# Mutating a Nanobody Against a Ribonuclease P Protein

The target was the ribonuclease P protein component of a Flavobacteriales bacterium, and the binder was a nanobody.

Target sequence: MFSFHKQERLNNKKRINKLFRSGKFFSQEPFQIYWLETKQEKNIIELLVSVPKKNIKFAVNRNIIKRMVKEAYRLNKKALQEQVNREKKSFSVAIIYMNNKIPSYLYVEKKIKLILERFTTII

Starting nanobody: QVQLVETGGGLVQTGGSLRLSCKASGRDFSPVWMGWFRQAPGKERDFVAKIIVLIDDITYADSVKGRFTISRDNASNMVYLLMNNLKPEDTAVYYCAARVVPRLPSGELVPYEYWGQGTQVTVSS

Here is the predicted structure of the unmutated complex.
């Protein structure tokens, strides 16, 4: 059973501000990824998913895309979470959707898998 | 190439109000965040307020909470700082700043940070 617990959600204002001010960046179309190693008591990845209004006008469509990304993450995060646990590290991560069209779930999952795979090689 | 231009500074009495404006111009303006910083004489530049555009989140320095309001016009690439109940301690040069991610001719996305020239705000006793 795959989970995405509340403590895996990046919602701390200080960590969010530091992430966007100082975080590292890479892109995997249609996504931009901002990430920063943090110092926390637990070995965790805190994730924020955003679909900017300038890219997707209607909130219902933004929420659909957010749900697709979160679901793809939940189902495919296992290897990355295990590595983070072994290496005793913590991260703040933001995944930002940059396209102006609603993607299929299969497309989103394909790209999220590539993002997670790439993340394991750069941390 | 992005340019940021601040307007709206000036002299105001304690308790007064000012509204600063910042216009962003240039190709491919795609901000990560836009915001305001200030530098008082003899001090380091301090954070005032910003909008993290990518997530629609607003943050204020503790010293200005409840008195200052940041806002953005999505259509015009403008960011505003409404400053109410001004105090002498608010006297500073106010800078507009933004982090953007332009696409280079190579196709690569590279983040940059841009700053305006600043506008003077002076709050008299």
């Amino acid at each position: 059973m795959f989970s995405f617990h509340k403590q895996e959600r990046l919602n701390n204002k200080k960590r969010i501000n530091k992430l966007f001010r100082s975080g590292k960046f890479f892109s995997q179309e249609p996504f931009q990824i901002y990430w920063l190693e943090t110092k926390q008591e637990k070995n965790i990845i805190e994730l924020l998913v955003s679909v900017p209004k300038k890219n997707i006008k209607f909130a219902v469509n933004r929420n659909i895309i957010k749900r697709m990304v979160k679901e793809a993450y939940r189902l495919n995060k296992k290897a990355l979470q295990e590595q983070v646990n072994r290496e005793k590290k913590s991260f703040s991560v933001a995944i930002i959707y940059m396209n102006n069209k609603i993607p299929s779930y299969l497309y989103v999952e394909k790209k999220i898998k590539l993002i997670l795979e790439r993340f394991t090689t750069i941390i | 190439q992005v340019q940021l231009v601040e307007t709206g500074g000036g002299l105001v009495q304690t308790g007064g109000s000012l509204r600063l404006s910042c216009k962003a111009s240039g190709r491919d303006f795609s901000p990560v965040w836009m915001g305001w910083f200030r530098q008082a004489p003899g001090k380091e530049r301090d954070f005032v307020a910003k909008i993290i555009v990518l997530i629609d989140d607003i943050t204020y320095a503790d010293s200005v909470k409840g008195r200052f309001t940041i806002s953005r016009d999505n259509a015009s690439n403008m960011v505003y700082l409404l400053m109410n109940n001004l105090k002498p301690e608010d006297t500073a040069v106010y800078y507009c700043a933004a982090r953007v991610v332009p696409r280079l001719p190579s196709g690569e996305l590279v983040p940059y940070e841009y700053w305006g020239q600043g506008t003077q705000v002076t709050v008299s006793s």

Every structure and binding effect described here was predicted by computation, and none was measured. Residues are numbered sequentially along each chain, not by an antibody scheme.

The site on the target combined a helix bearing Lys13, Asn17, Phe20 and Arg21 with strands bearing Phe25, Tyr34, Leu48, Ser50 and Ile96. The starting nanobody approached it with all three binding loops. Val32 and Trp33 of CDR1 and Ile52, Leu54 and Ile55 of CDR2 gathered around target Phe20, while Val101, Leu109 and Pro111 of CDR3 lay against target Phe25.

## 1. Leu54Tyr and Ile55Gly

As a variant of the starting design, Leu54Tyr with Ile55Gly was predicted to be a far weaker binder. Leu54 had contacted target Phe20, Tyr34 and Ile96, and Ile55 had contacted target Phe20, Leu48 and Ser50. The variant could not be placed reliably, so its contacts are unknown. Enlarging one side chain while deleting its neighbor plausibly spoiled a hydrophobic fit.

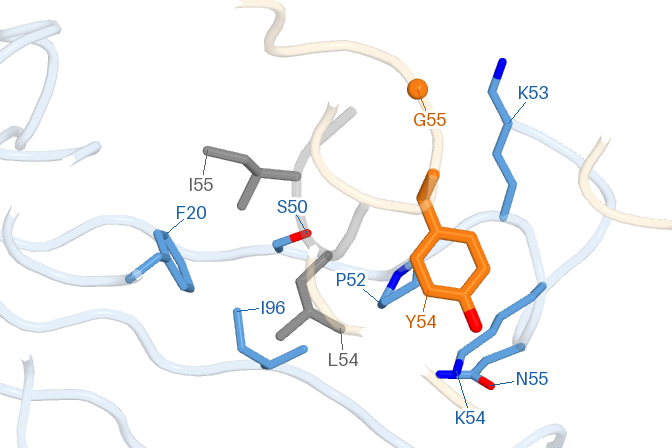
Leu54Tyr and Ile55Gly laid onto the earlier pose, with old side chains gray, new ones orange and target residues, including Phe20, Ser50 and Ile96, blue. In every panel, a dashed line is a polar contact in that particular model; the text goes by what most predictions agree on, which may be fewer bonds.

## 2. Leu54Pro and Asp57Leu

Versus the starting design, the Leu54Pro and Asp57Leu variant was expected to be much the weaker binder. Proline kept the backbone hydrogen bond to target Ser50 but lost target Tyr34. Leu57 exchanged a salt bridge with target Lys13 for contact with target Ile16. Either loss could have mattered.

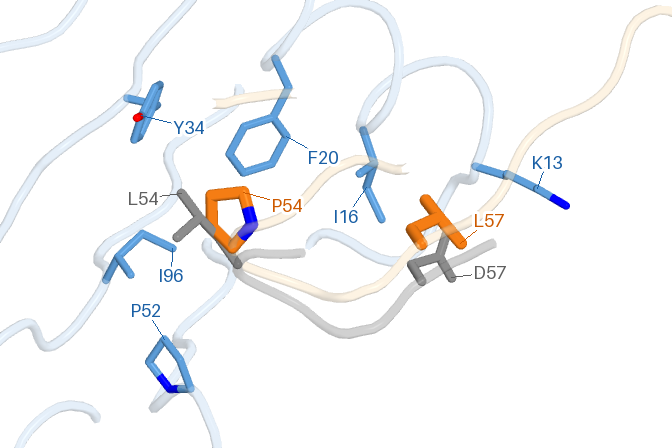
Leu54Pro and Asp57Leu near target Lys13, Ile16, Phe20 and Tyr34.

## 3. Val101His and Leu109Thr

For Val101His with Leu109Thr, predicted binding was lower. His101 stayed against target Phe25 and added a hydrogen bond to target Tyr34, but the shorter Thr109 only grazed Phe25. The new bond apparently did not repay the thinner hydrophobic cover on that ring.

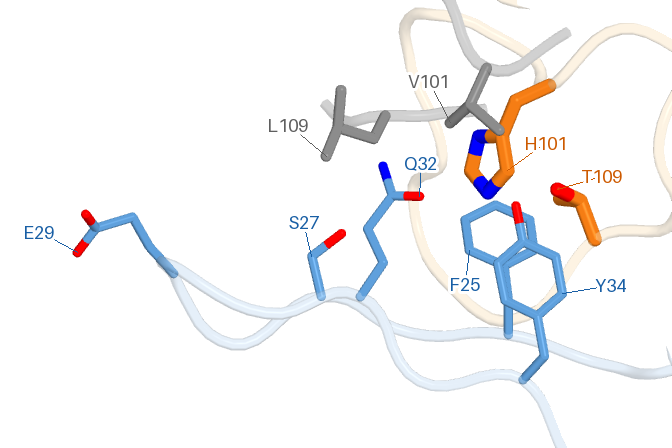
Val101His and Leu109Thr near target Phe25 and Tyr34.

## 4. Pro111Leu and Tyr112Ser

Computed affinity improved after Pro111Leu and Tyr112Ser, and both mutations were carried forward. Leu111 lay against target Phe25, as proline had, and position 112 made no lasting contact before or after. Binder Thr59 gained contact with target Lys13. Replacing the rigid proline may have let CDR3 settle differently, but the contacts did not single out either mutation.

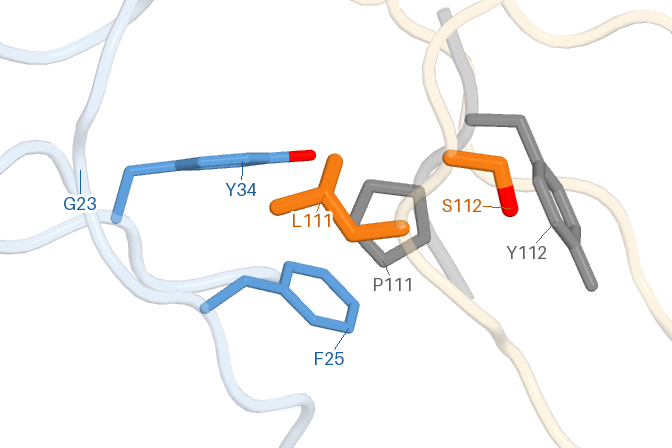
Pro111Leu and Tyr112Ser with target Gly23, Phe25 and Tyr34.

## 5. Thr59Asp and Val100Ala

The binder with Thr59Asp and Val100Ala was predicted to outbind the best design so far, and replaced it. Like threonine, Asp59 touched target Lys13 and hydrogen-bonded to target Asn17. Neither residue at position 100 engaged the target consistently. A negative charge beside lysine is chemically reasonable, but Ala100 could equally have helped through loop shape.

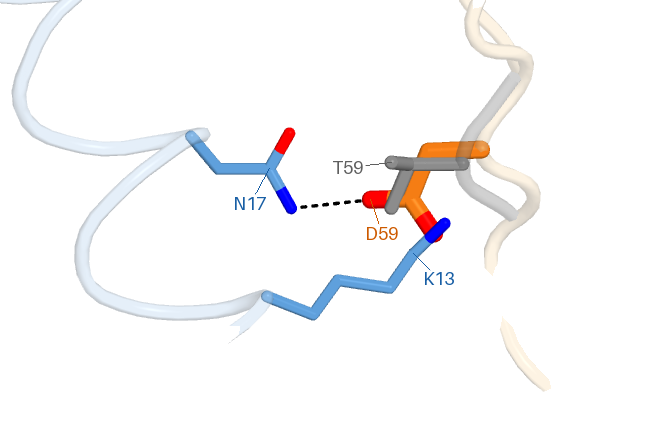
Thr59Asp beside target Lys13 and Asn17.

## 6. Asp59Lys and Leu109Tyr

As a variant of the best design so far, Asp59Lys with Leu109Tyr was modelled as a far weaker binder. Tyr109 still met target Phe25, but Lys59 left target Lys13 and scarcely reached target Asn17. Binder Ile52 also lost Asn17, and binder Ile58 lost a backbone hydrogen bond to Lys13. Repulsion between the lysines may have loosened this edge of CDR2.

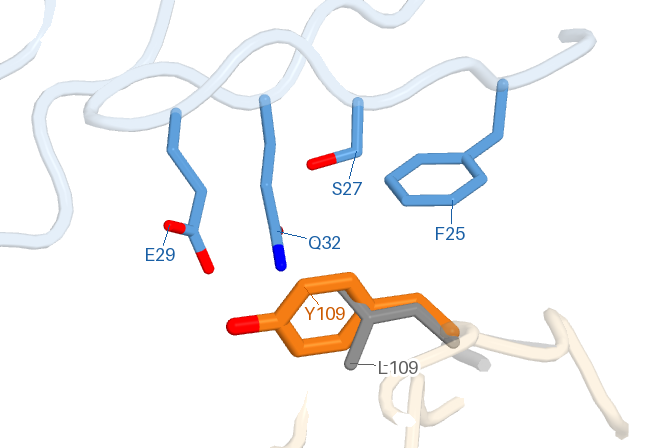
Leu109Tyr near target Phe25, Ser27, Glu29 and Gln32.

## 7. Asp56Glu

Versus the best design so far, the Asp56Glu variant was predicted to be about as good a binder, and it was not kept. Glutamate preserved both the negative charge and the contact with target Lys53. Its added hydrogen bond to that residue's backbone brought no evident benefit.

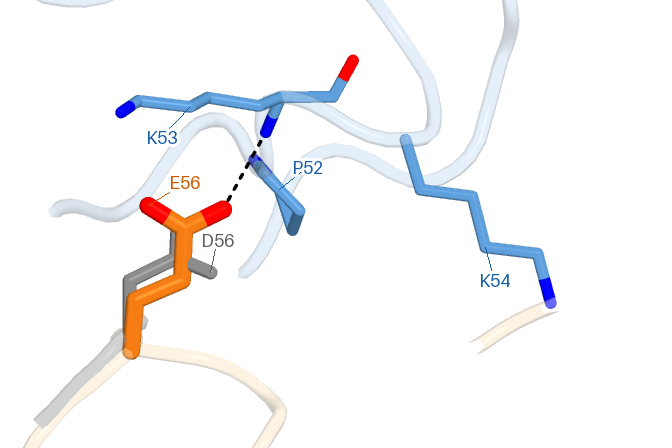
Asp56Glu beside target Pro52, Lys53 and Lys54.

## 8. Leu111Ile and Glu113Tyr

For Leu111Ile with Glu113Tyr, computed binding held steady, and neither was retained. Isoleucine reproduced leucine's contacts with target Phe25 and Tyr34. Tyr113 hydrogen-bonded to the backbone of target Arg21, whereas glutamate had no persistent partner. The two mutations were either neutral or offset each other.

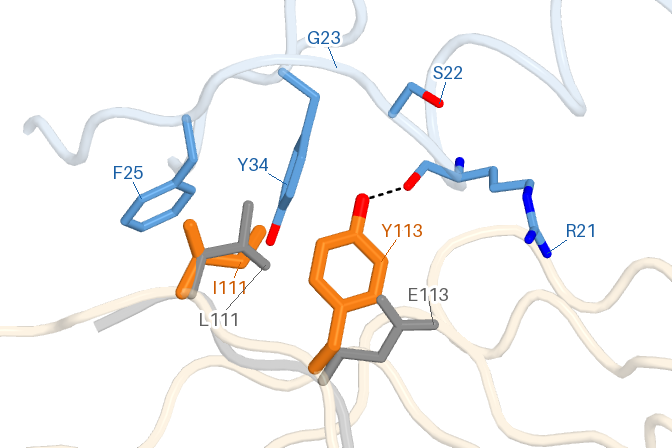
Leu111Ile and Glu113Tyr near target Arg21, Phe25 and Tyr34.

## 9. Ile55Arg and Asp59Ser

Predicted affinity was sharply reduced after Ile55Arg and Asp59Ser. Arg55 still reached target Phe20 and Leu48, probably at the cost of bringing a charge into nonpolar surroundings, and Ser59 only brushed target Asn17. The disturbance spread: binder Trp33 lost its hold on target Phe20, and binder Asp57 lost its salt bridge.

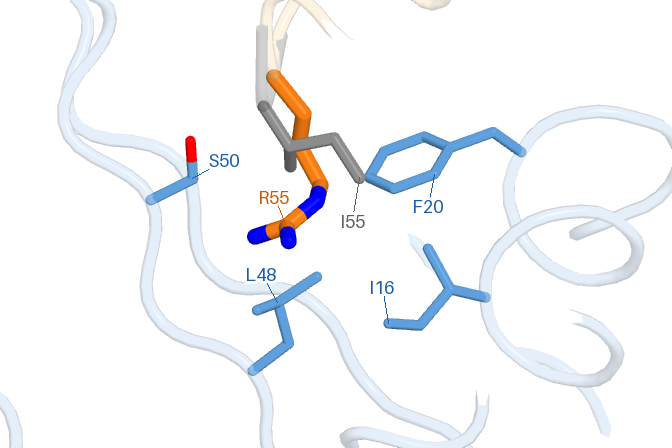
Ile55Arg among target Ile16, Phe20, Leu48 and Ser50.

## 10. Asp56Trp and Glu113Gly

The binder with Asp56Trp and Glu113Gly was predicted to underperform the best design so far. Trp56 gave up the contact with target Lys53, position 113 remained unengaged, and binder Arg99 lost contact with target Ser22. Removing two acidic side chains may have lessened attraction to this basic site.

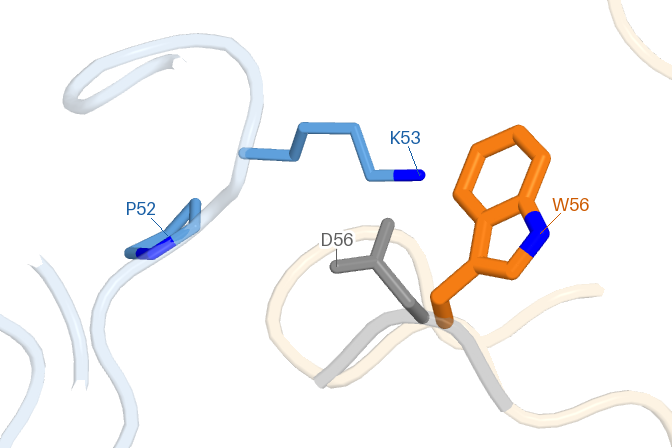
Asp56Trp near target Pro52 and Lys53.

## 11. Asp59Gly

As a variant of the best design so far, Asp59Gly was computed to be about equally effective, and aspartate stayed. Glycine lost the contacts with target Lys13 and Asn17, and the same links from binder Ile52 and Ile58 disappeared as in variant 6. Those contacts therefore seemed dispensable. Their loss alone could not explain variant 6, and Asp59 could not safely be credited for variant 5.

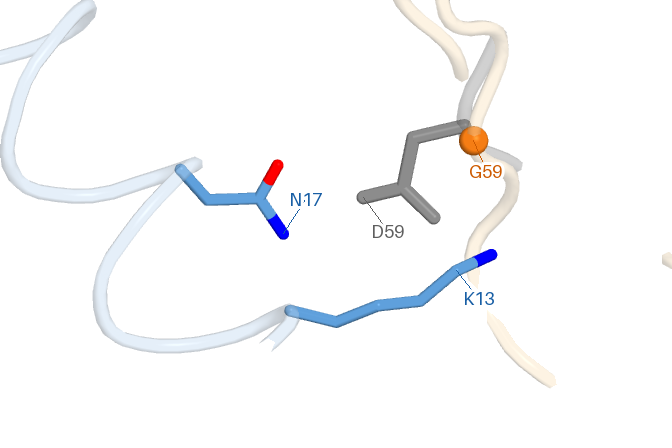
Asp59Gly with target Lys13 and Asn17.

## 12. Ser30Thr and Ile55Leu

Versus the best design so far, the Ser30Thr and Ile55Leu variant was expected to be the weaker binder. Position 30 remained peripheral, brushing target Lys54 instead of Met98. Leu55 kept target Phe20 and Leu48, but the bridge from binder Asp57 to target Lys13 disappeared. Leucine's different branching may have nudged CDR2, although its effect was not isolated.

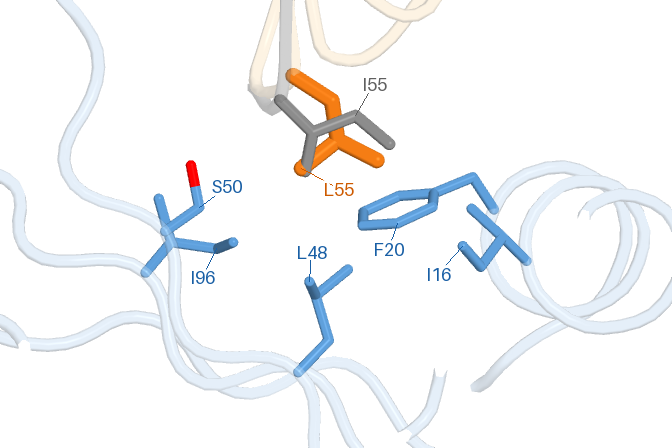
Ile55Leu among target Ile16, Phe20, Leu48 and Ile96.

## 13. Asp56Ser and Asp59Glu

For Asp56Ser with Asp59Glu, modelled binding was lower. Ser56 no longer held target Lys53. Glu59 kept the hydrogen bond to target Asn17, but its contact with target Lys13 was lost, as was the bond from binder Ile58. Since position 59 had tolerated glycine, the missing charge at 56 was a plausible cause, though the longer glutamate may also have fitted poorly.

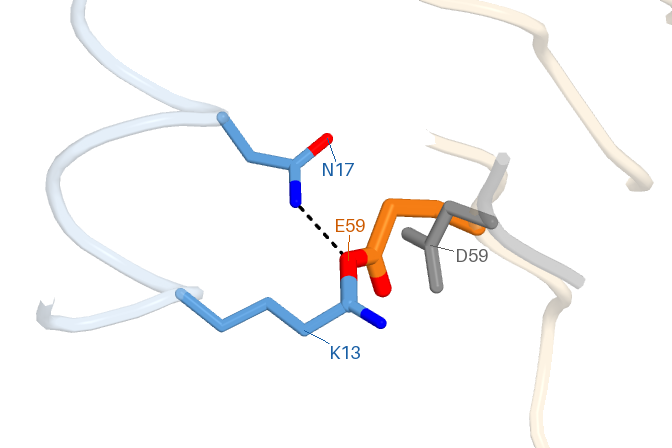
Asp59Glu beside target Lys13 and Asn17.

## 14. Leu54Phe and Ile55His

Computed affinity fell greatly after Leu54Phe and Ile55His. Phe54 retained leucine's contacts and added target Pro52, but His55 left target Phe20 and Leu48 for Ile16. Binder Trp33 also came away from target Phe20. The two rings probably disrupted the close fit that aliphatic side chains had allowed.

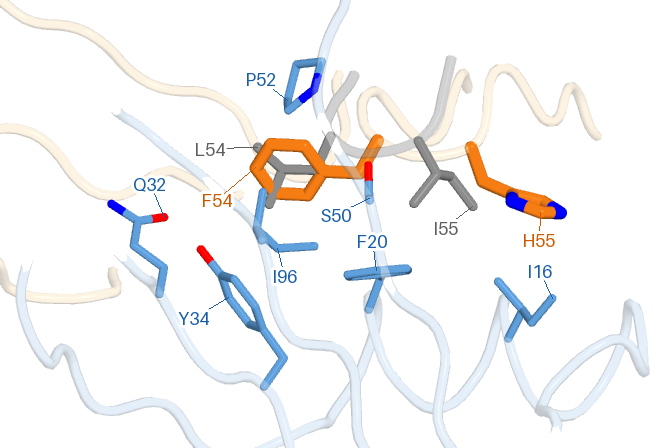
Leu54Phe and Ile55His among target Ile16, Phe20, Tyr34 and Pro52.

## 15. Val32Phe and Asp59Asn

The binder with Val32Phe and Asp59Asn was predicted to fall far short of the best design so far. Val32 had nestled against target Phe20 and Tyr34, and no dependable arrangement emerged for the variant. Crowding by phenylalanine seemed a likelier cause than the modest change at 59, but there were no contacts to confirm it.

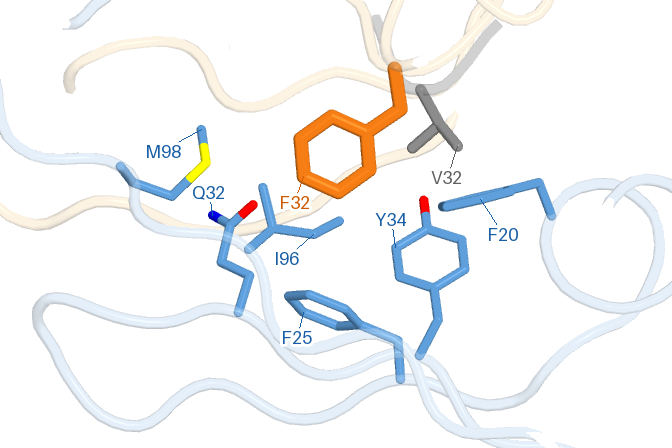
Val32Phe with target Phe20, Phe25 and Tyr34.

## 16. Arg99His and Leu109Gln

As a variant of the best design so far, Arg99His with Leu109Gln was predicted to be a much weaker binder. Arg99 had hydrogen-bonded to the target backbone at Phe20, Arg21 and Gly23. The shorter histidine met target Phe25 and Tyr34 instead, and Gln109 left Phe25. The whole binder shifted, gaining contacts at target Arg21 while its Leu54 lost target Tyr34 and Ser50. Arginine's reach and multiple hydrogen-bond donors may have helped to fix the orientation.

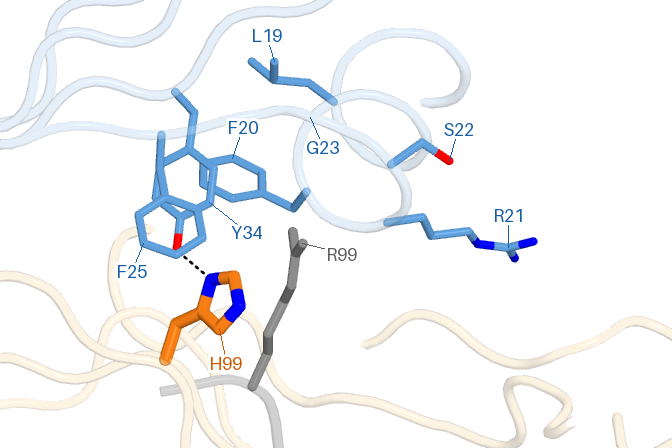
Arg99His near target Phe20, Arg21, Gly23, Phe25 and Tyr34.

## 17. Ser30Asp and Val101Leu

Versus the best design so far, the Ser30Asp and Val101Leu variant was computed to be the weaker binder. Salt bridges formed from binder Asp30 to target Lys54 and from binder Asp59 to target Lys13. Leu101 stayed on target Phe25, but binder Leu111 lost that ring, suggesting that the larger residue at 101 crowded CDR3.

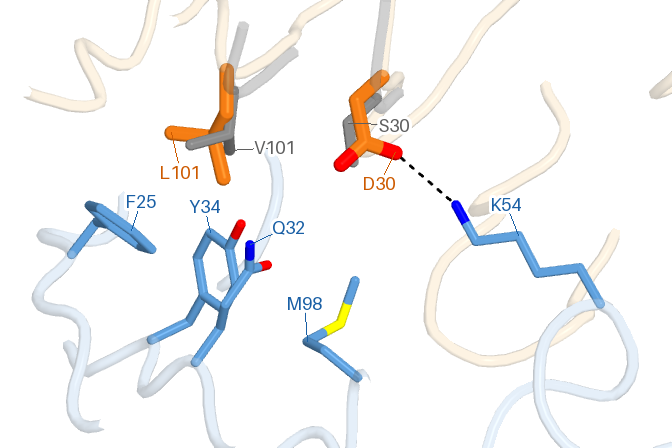
Val101Leu and Ser30Asp near target Phe25, Tyr34 and Lys54.

## 18. Leu111Asp

For Leu111Asp, predicted binding was higher, and the mutation was kept. Asp111 remained against target Phe25 but released target Tyr34, which binder Arg99 now contacted in place of target Ser22. The smaller, acidic residue may have helped to position that arginine or suited the basic target, but the contacts did not settle the reason.

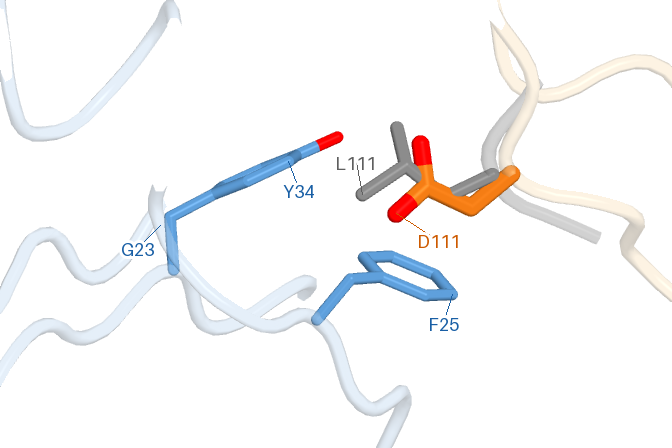
Leu111Asp beside target Gly23, Phe25 and Tyr34.

## What the target wants from a binder

Variant 18 was the best design overall, with predicted binding far above that of the start. It carried Thr59Asp, Val100Ala, Pro111Asp and Tyr112Ser, and its interface was modelled with confidence.

Final nanobody: QVQLVETGGGLVQTGGSLRLSCKASGRDFSPVWMGWFRQAPGKERDFVAKIIVLIDDIDYADSVKGRFTISRDNASNMVYLLMNNLKPEDTAVYYCAARAVPRLPSGELVDSEYWGQGTQVTVSS

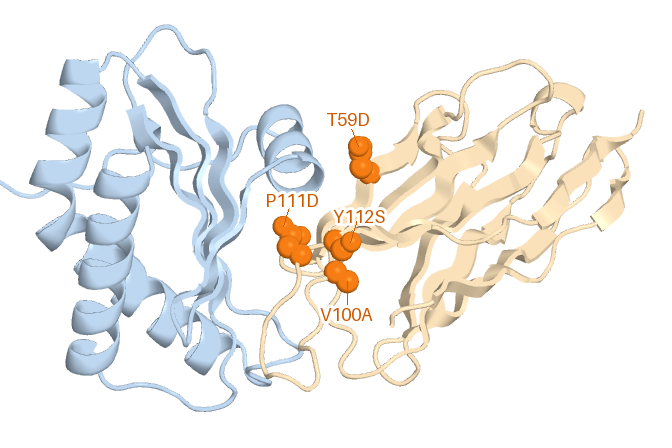
The final complex, with the target pale blue, the binder pale orange and side chains that differ from the start as orange spheres.

The predictions favor a close hydrophobic fit around target Phe20, supplied by a small Val32, an aromatic Trp33 and the aliphatic Ile52, Leu54 and Ile55. They also favor nonpolar Val101 and Leu109 against target Phe25, and the long Arg99 reaching the target backbone. Most of these preferences were inferred from paired mutations, and Trp33 and Ile52 were never varied.

Around this core, the predictions generally favor acidic binder residues: Asp57 facing target Lys13, aspartate or glutamate at 56, and aspartate at 111, the only gain traced to a single mutation. The final model also paired binder Glu113 with target Arg21 and binder Arg103 with target Glu29. Binder position 59 tolerated losing its side chain altogether.

The predictions argue against aromatic rings at binder positions 32 and 54, replacing Ile55 or Arg99, and placing a lysine beside target Lys13. They favor preserving the packing around the two target phenylalanines over adding hydrogen bonds or salt bridges at its expense.